# Design review of an antibody Fv against a Nif11 domain-containing protein

The target was a Nif11 domain-containing protein from Lentisphaerota.

Target sequence: MSKENIVLFYAHLERDPELRRKAMSFREIYEKQEDVIDAFINFAGKLGYEFTFREFMEHMYSQARERE

Starting heavy (HC) and light (LC) variable domains, each numbered sequentially: VH: EVQLVESGGGLVQPGGSLRLSCAASGFSSLFYNMHWVRQAPGKGLEWVGLIMQLLGVTIYDPKFQDRATISADNSKNTAYLQMNSLRAEDTAVYYCARDEHGILDYWGQGTLVTVSS VL: DIQMTQSPSSLSASVGDRVTITCRASRDISDYLNWYQQKPGKAPKVLIYYARKLYEGVPSRFSGSGSGTDYTLTISSLQPEDFATYYCLQVYNAPLTFGQGTKVEIK

Predicted structure:
């Protein structure tokens, strides 16, 4: 389930400082917040934690209306 | 255990600025969303905004977006709210709250900001 | 923005009474609705999340119900410590929005 993948990914980041540092680096690379979120999701997917932008925003807050 | 302590409130003149702090203990705030909520004297609760700390992503109620900035320093386990161009209607107790899966489960005791001449 | 209309704004009740507070959302919020209790001079405390789930340590006399746009907090037998102001909060979409609050007073 996608919510489980988000939770597992956060737990992995809590245990692994190098992955954590990589995950935190996207805010330094991209100016648009949407691009930061997309990079975070892509990085998680490459590690086997698949979830979509909509699923991530639903996990945080339902229905990301700001994404026109 | 889990605690949040707000600080930085006080008396400010209209047009002024201030920076509120939310110090977390008992957990690493980096892995949680942190919210700011305010309450004017005798009034209801009003959401100001949040930060997703791992990503550095912030979301604001549009009425604050031009003059509020939420940030965090994970080395200090602390989130911040910067407010500029303060007005009398910004007089409120400001709370920070931890977000776990859409639940604002732990709140600080708040810090009072008074905006008056 | 999702408007939350809470009713009543205040009520007076006696210990032992059943109390019902309602929130209506301006659109479907899919059970992303939490209930909070606040006493004077204190921060809010979560009672109910996801419309009906009881937060840890909250007495079982509190319950949540409803769906879609209409949600209800029920206190089955009011106790002296339940005199407080109650708020609903939708966590469906930003900006997050509270109901205006319901003050429960001793009769």

All structures and binding effects here were computed rather than measured, and may be mistaken.

1. The first design combined HC F31I with LC V91N. The phenylalanine had rested against target L13, E14 and R20, and the valine against target Y61. Predicted binding improved, and this design became the parent. In a shifted pose, HC I31 packed against target Y10, L13 and E14, while HC S29 and the backbone of HC L30 and I31 hydrogen-bonded to target E14. LC N91 bonded to the backbone of target Y61. Either a better fit against the helix or the new polar contact could have helped.

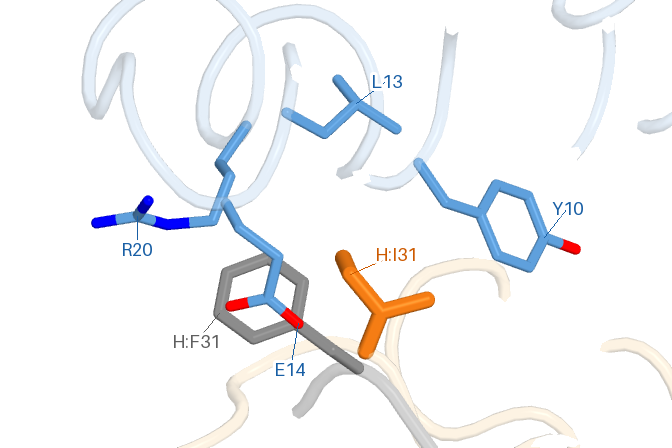
HC F31I near target Y10, L13, E14 and R20, with the old side chain gray, the new one orange and target residues blue. The close-ups each come from a single predicted structure, whose polar contacts are dashed; the text counts only contacts that most of the models share.

2. HC L54T and LC Y50M replaced a leucine lying against target A23 and M24 and a tyrosine against target A64. The pair was predicted to destabilize the complex greatly. LC M50 kept its contact, but HC T54 reached only target A23. A short, polar threonine probably covered this nonpolar stretch of helix less well, although neither edit was tried alone.

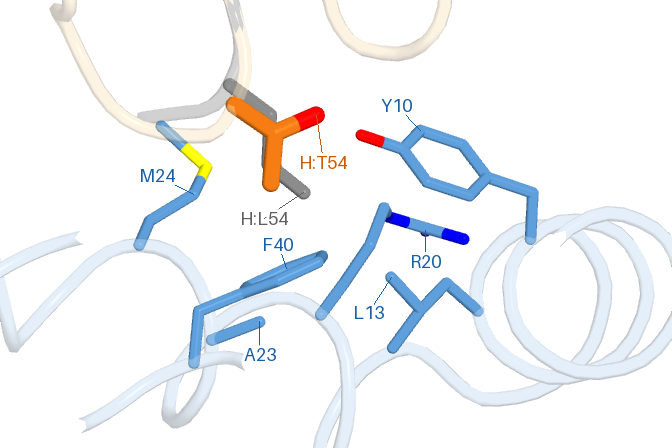
HC L54T beside target R20, A23 and M24.

3. LC K53L/Y55G changed a lysine that grazed target E66 and a tyrosine with no lasting target contact. Predicted binding was essentially unchanged, and the parent was kept. LC L53 settled against target E66, while LC G55 remained out of contact, suggesting that both positions were peripheral. The HC backbone bonds to target E14 disappeared without an evident net cost.

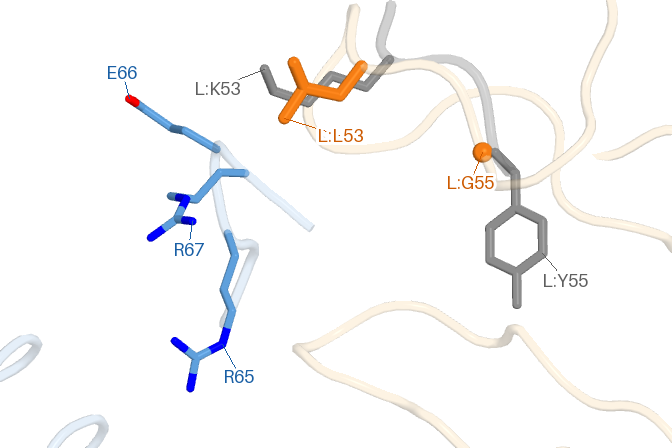
LC K53L/Y55G with target R65, E66 and R67.

4. HC L55Y/I103W put aromatics in place of a leucine nestled among target A23, V36 and F40 and an isoleucine with no regular target partner. Predicted binding was sharply reduced. The complex could not be modelled reliably, leaving no new contacts to interpret. Tyrosine may have fitted the leucine's hydrophobic site poorly, or tryptophan may have disturbed the binder's own packing.

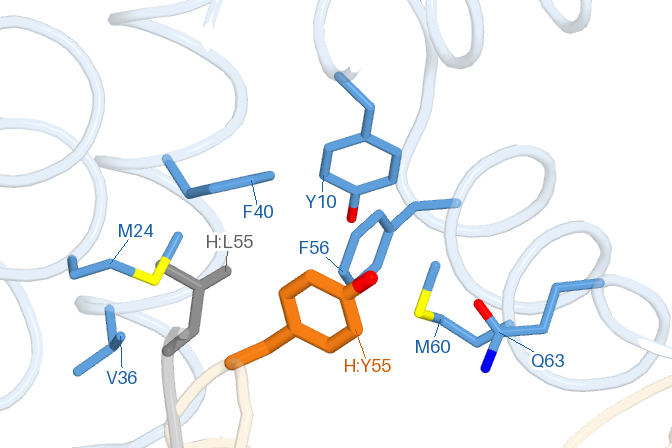
HC L55Y with target V36, F40, F56 and nearby residues.

5. HC L50I came with LC Y32W. The leucine had only brushed target M60 and Y61, whereas the tyrosine lay along target S62 and Q63. Predicted binding stayed about level, and neither edit was carried forward. HC I50 packed against target M60, and LC W32 kept the tyrosine's partners while adding target A64. Both edits seemed to preserve the needed chemistry, but even a new salt bridge between HC E100 and target R67 brought no net gain.

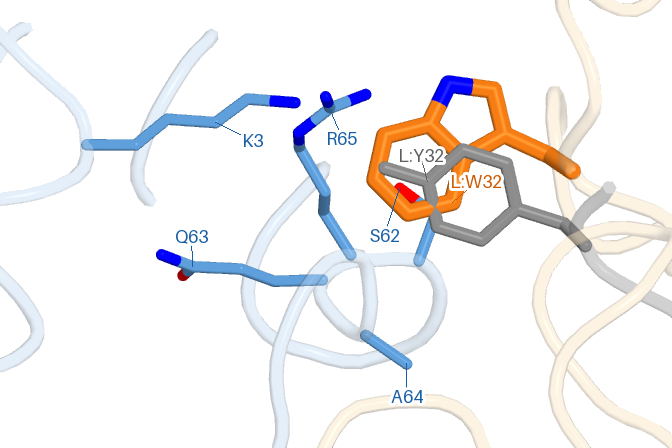
LC Y32W alongside target S62, Q63 and A64.

6. In HC L50F/L55N, the first leucine had been in light contact with target M60 and Y61, and the second had sat against target A23, V36 and F40. A large destabilization was predicted, and no dependable pose emerged. Asparagine would plausibly bring an unsatisfied polar group into a hydrophobic site, though crowding by the phenylalanine could also have contributed.

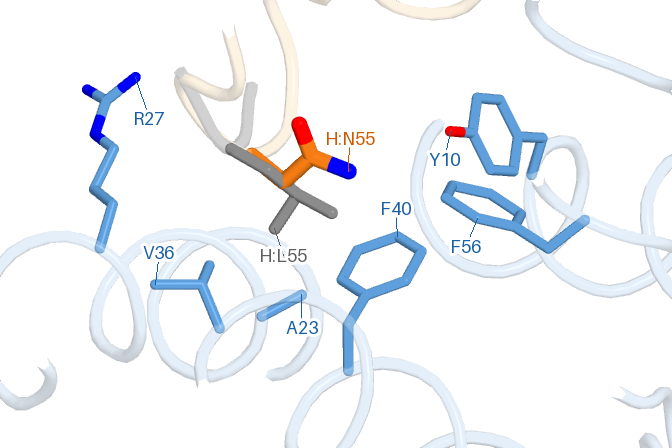
HC L55N with target A23, V36 and F40.

7. HC H101G and LC Y55E altered a histidine whose backbone hydrogen-bonded to that of target A64, and a tyrosine without a steady target contact. The design was predicted to be about as stable a partner as the parent, which stayed in place. HC G101 skimmed target Q63, A64 and R65, and LC E55 just reached R65. Neither original side chain appeared essential.

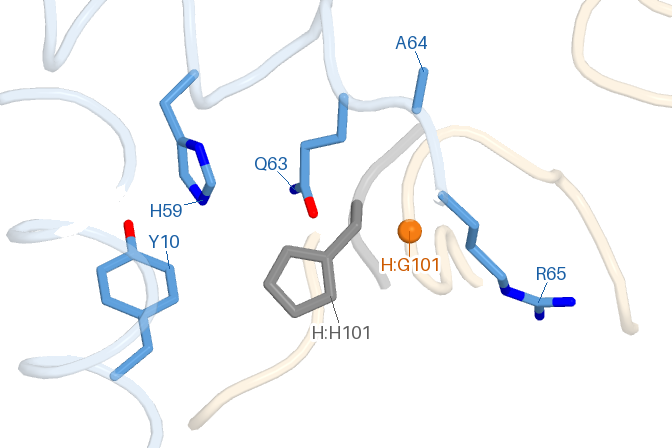
HC H101G near target Q63, A64 and R65.

8. HC V57R was paired with LC Y32T. The valine had contacted target Q33, I37 and M60, and the tyrosine target S62 and Q63. Predicted binding fell steeply. The pose moved, HC R57 retained only target Q33, and LC T32 made no lasting contact. A long, charged side chain was probably a poor match for target I37 and M60, and threonine was likely too short to replace the aromatic ring.

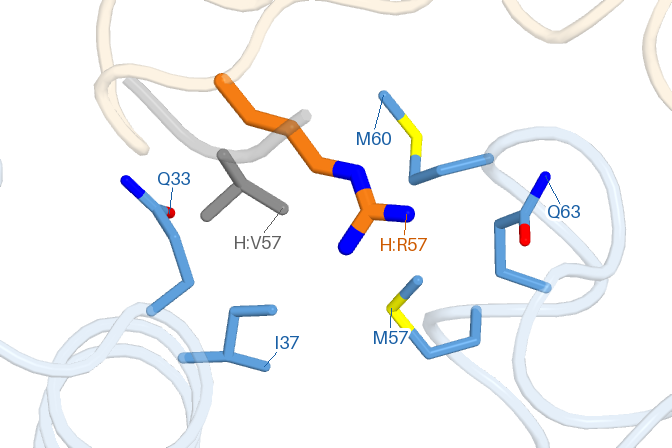
HC V57R with target Q33, I37 and M60.

9. HC G102R and LC Y32V replaced a glycine grazing target Y61 and Q63 and the tyrosine on target S62 and Q63. Together they were predicted to destabilize the complex severely. In an altered pose, HC R102 hydrogen-bonded to the backbone of target E58, while LC V32 lost touch with the target. With designs 5 and 8, this suggested that LC position 32 needed a large ring, but both small replacements had come with an arginine that could also have been responsible.

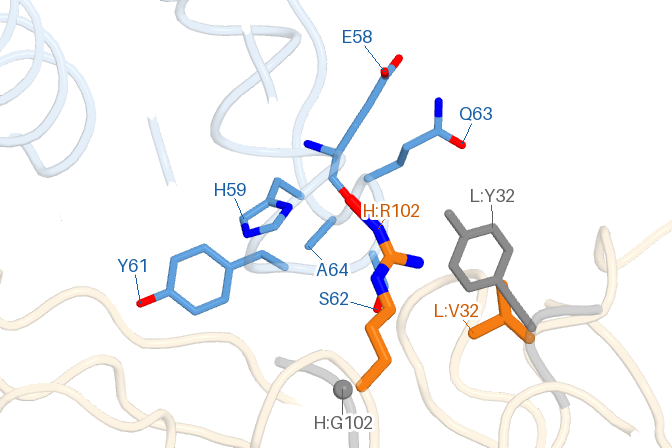
HC G102R and LC Y32V near target E58, Y61, S62 and Q63.

10. HC L55M/I103F exchanged the leucine on target A23, V36 and F40 and the isoleucine that lacked a steady target contact. Predicted binding was greatly reduced. The binder shifted, with HC M55 leaving target A23 and contacting V36, I37, F40 and F56, and HC F103 brushing target Y61. These contacts did not explain the loss. Leucine's branched shape may have mattered, or a ring at HC position 103 may have been disruptive.

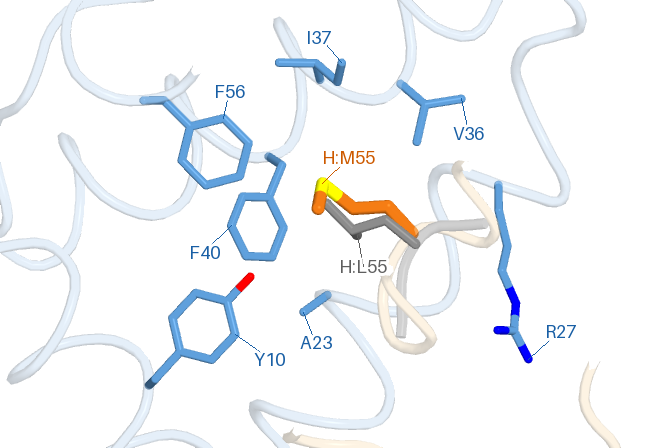
HC L55M among target V36, I37, F40 and F56.

11. HC H101D/G102Y changed the histidine with a backbone bond to target A64 and the neighboring glycine, which lightly touched target Y61 and Q63. The edits were predicted to stabilize the complex, and both passed into the new parent. As the pose shifted, HC Y102 packed against target H59 and Y61 and hydrogen-bonded to H59, while HC D101 only grazed target V7. The ring plausibly filled space that glycine had left open, although its effect was not isolated.

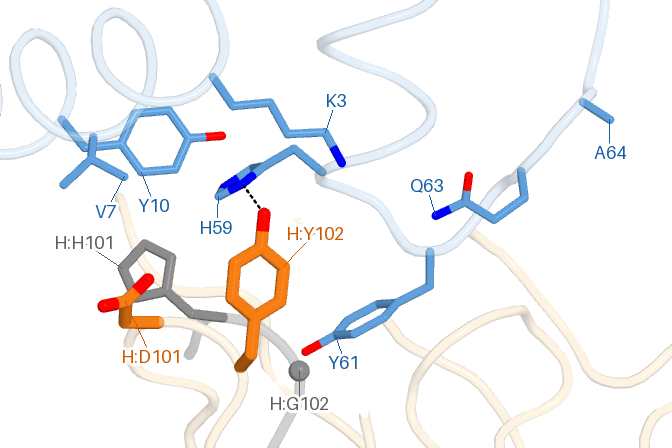
HC H101D/G102Y with target V7, H59 and Y61.

12. HC I59L/Y102K replaced an isoleucine resting on target M60 and the new tyrosine on target H59 and Y61. Predicted binding was reduced. HC L59 made only faint contact with target M60. HC K102 kept target Y61 but traded H59 for a bond to the E58 backbone, and HC T58 lost its backbone bond to target Q33. Looser packing may have been the cause, or a positive charge at HC position 102, as in design 9.

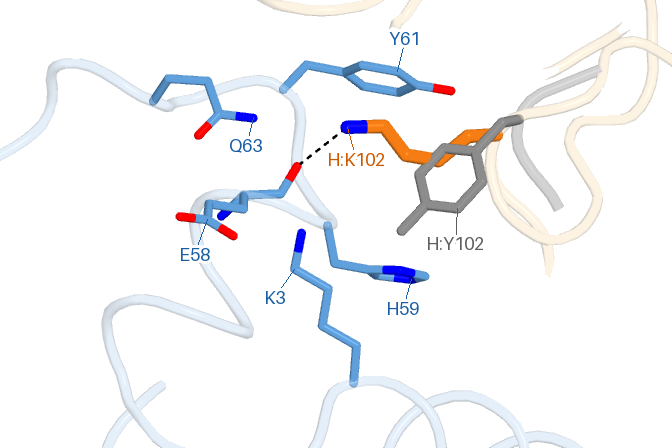
HC Y102K beside target E58, H59 and Y61.

13. HC I31V/Y102G shortened an isoleucine that by then packed only against target E14, and removed the ring from target H59 and Y61. There was little change in predicted binding, so the parent was retained. The pose moved and HC G102 made only glancing contacts, but HC V31 reached target Y10, L13 and E14, and the hydrogen bonds to E14 returned. Gains in one loop may have offset losses in the other; the tyrosine was evidently not indispensable.

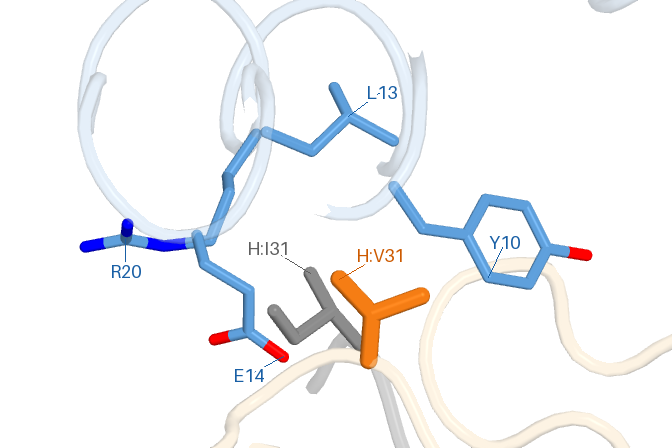
HC I31V near target Y10, L13 and E14.

14. HC L55W was combined with LC N93T. In this parent the leucine touched target V36 and F40, and the asparagine lay against target Q63 and hydrogen-bonded to its backbone. The complex was predicted to be far less stable, and its arrangement was too uncertain to interpret. Tryptophan may have been too bulky, consistent with a preference for leucine's shape, but losing the asparagine could also have mattered.

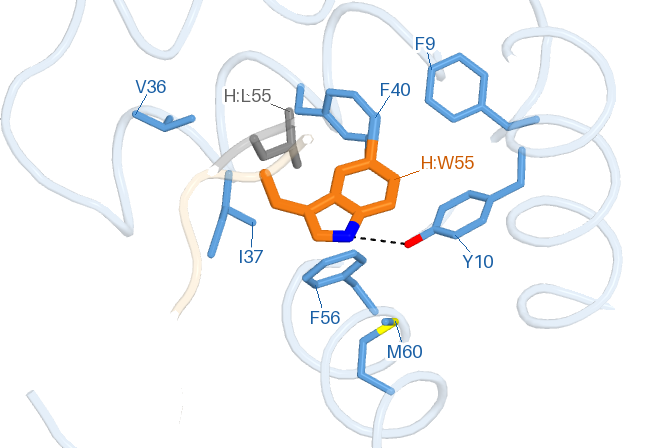
HC L55W with target V36, I37, F40 and F56.

15. HC Y32G and LC N93Y replaced a tyrosine that just reached target E14 and the asparagine bonded to the backbone of target Q63. Predicted binding declined. HC G32 had no persistent contact, and LC Y93 lay against target S62 and Q63 without the hydrogen bond. Packing may have been a poor substitute for that bond, and glycine may have loosened the first HC binding loop.

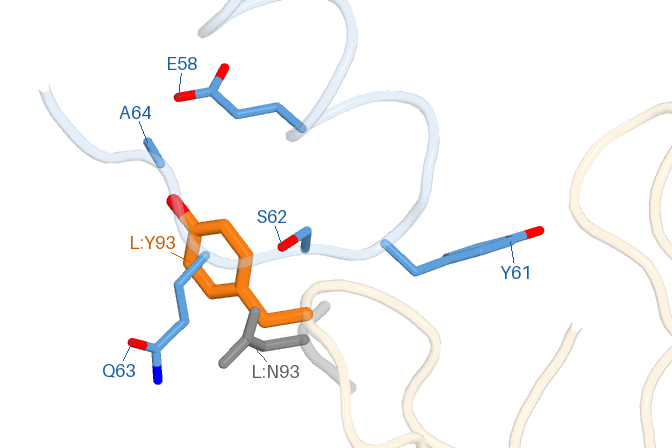
LC N93Y alongside target S62 and Q63.

16. HC V57N came with LC Y92I. The valine had packed against target Q33, I37 and M60, and the tyrosine had contacted target Q63 through both packing and a backbone hydrogen bond. A large drop in predicted binding followed. HC N57 kept only target Q33, and LC I92 merely skimmed target Y61. Asparagine lost the same nonpolar partners as arginine in design 8, supporting a hydrophobic preference at HC position 57, though the LC edit may have shared the cost.

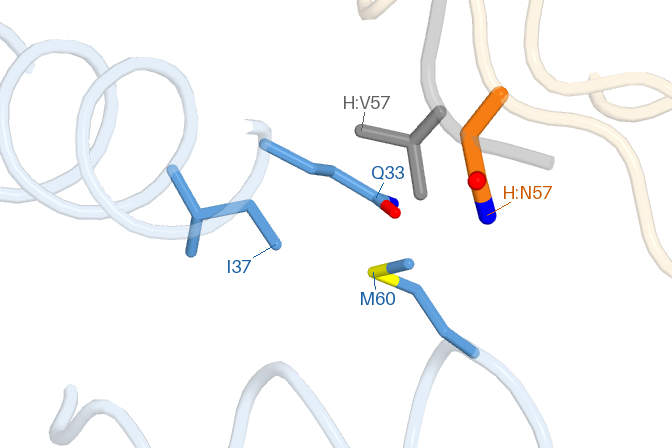
HC V57N near target Q33, I37 and M60.

17. HC L30I/N33Y changed a leucine touching target M24 and an asparagine touching target M60. Predicted binding was improved, making this design the parent. HC Y33 packed against target Y10, H59 and M60 and hydrogen-bonded to Y10 and H59. HC I30 lay against target R20 and, with HC S29 and I31, restored the bonds to target E14. Tyrosine's length and hydroxyl probably suited bridging these separate parts of the target, though either edit could have supplied the gain.

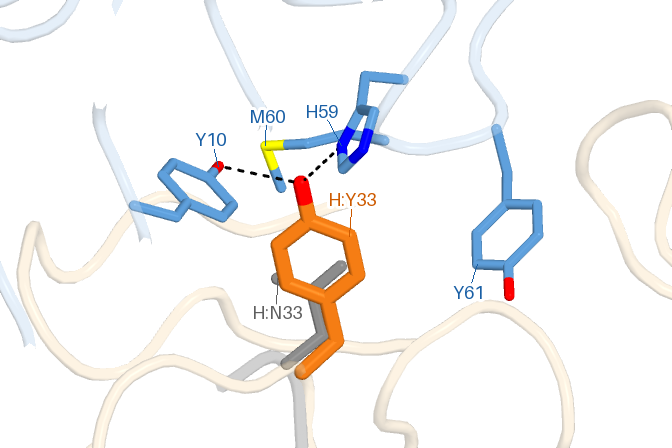
HC N33Y with target Y10, H59 and M60.

18. HC Q53D/Y102F altered a glutamine grazing target R27 and the tyrosine on target H59 and Y61, by then bonded to the H59 backbone. This pair was predicted to destabilize the complex strongly and was not kept. HC D53 made a backbone bond to target R27. HC F102 contacted target M60 and Y61 but left H59, and HC Y33 lost its packing against target Y10 and H59. Since glycine had been tolerated in design 13, the missing hydroxyl alone seemed an incomplete explanation. A repositioned ring may have disturbed HC Y33, or the aspartate may have been costly.

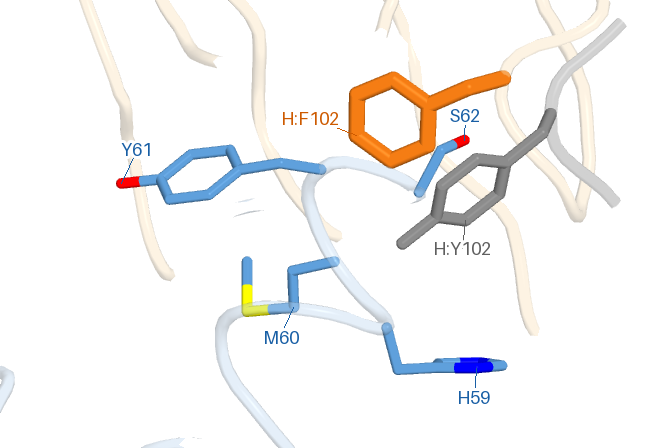
HC Y102F near target H59, M60 and Y61, with the old binder laid onto the new pose.

Design 17 was the best overall, with predicted binding much improved over the start. It carried HC L30I/F31I/N33Y/H101D/G102Y and LC V91N, and its interface was modelled with confidence.

Final sequences: VH: EVQLVESGGGLVQPGGSLRLSCAASGFSSIIYYMHWVRQAPGKGLEWVGLIMQLLGVTIYDPKFQDRATISADNSKNTAYLQMNSLRAEDTAVYYCARDEDYILDYWGQGTLVTVSS VL: DIQMTQSPSSLSASVGDRVTITCRASRDISDYLNWYQQKPGKAPKVLIYYARKLYEGVPSRFSGSGSGTDYTLTISSLQPEDFATYYCLQNYNAPLTFGQGTKVEIK

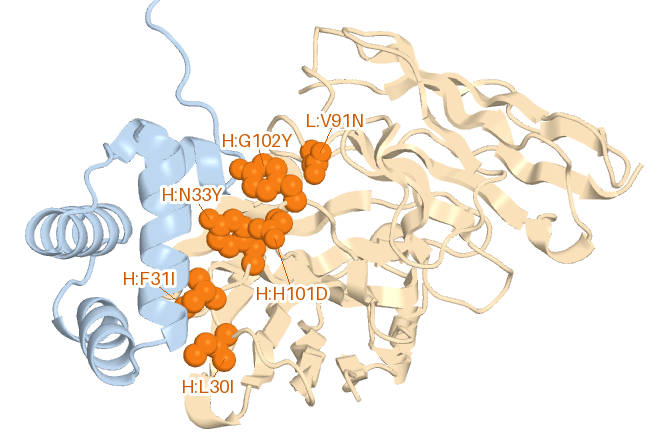
The final complex, with the target pale blue, the binder pale orange and side chains that differ from the start as orange spheres.

The predictions favored branched hydrophobic side chains against the target's helices: HC L54 on target R20, A23 and M24, HC L55 on target A23, V36 and F40, and HC V57 on target I37 and M60. They also favored isoleucine or valine at HC position 31 and a tyrosine at HC position 33 bridging target Y10 and H59. Hydrogen bonds to target E14 came and went without tracking the outcomes.

Along the target's loop, the favored arrangement mixed packing with polar bonds. Target Y61 was surrounded by HC H35, L50, D99 and Y102 and LC N91, A94 and L96, with HC D99 and LC A94 hydrogen-bonding to it. LC N93 bonded to the backbone of target Q63, and aromatics at LC positions 32 and 92 appeared worth keeping.

Because edits came in pairs, each single-position preference remained an inference. Within that limit, the predictions favored leaving HC L55 alone and avoiding polar side chains at HC positions 54 and 57, positive charge or phenylalanine at HC position 102, aromatics at HC position 103, and small residues at LC position 32.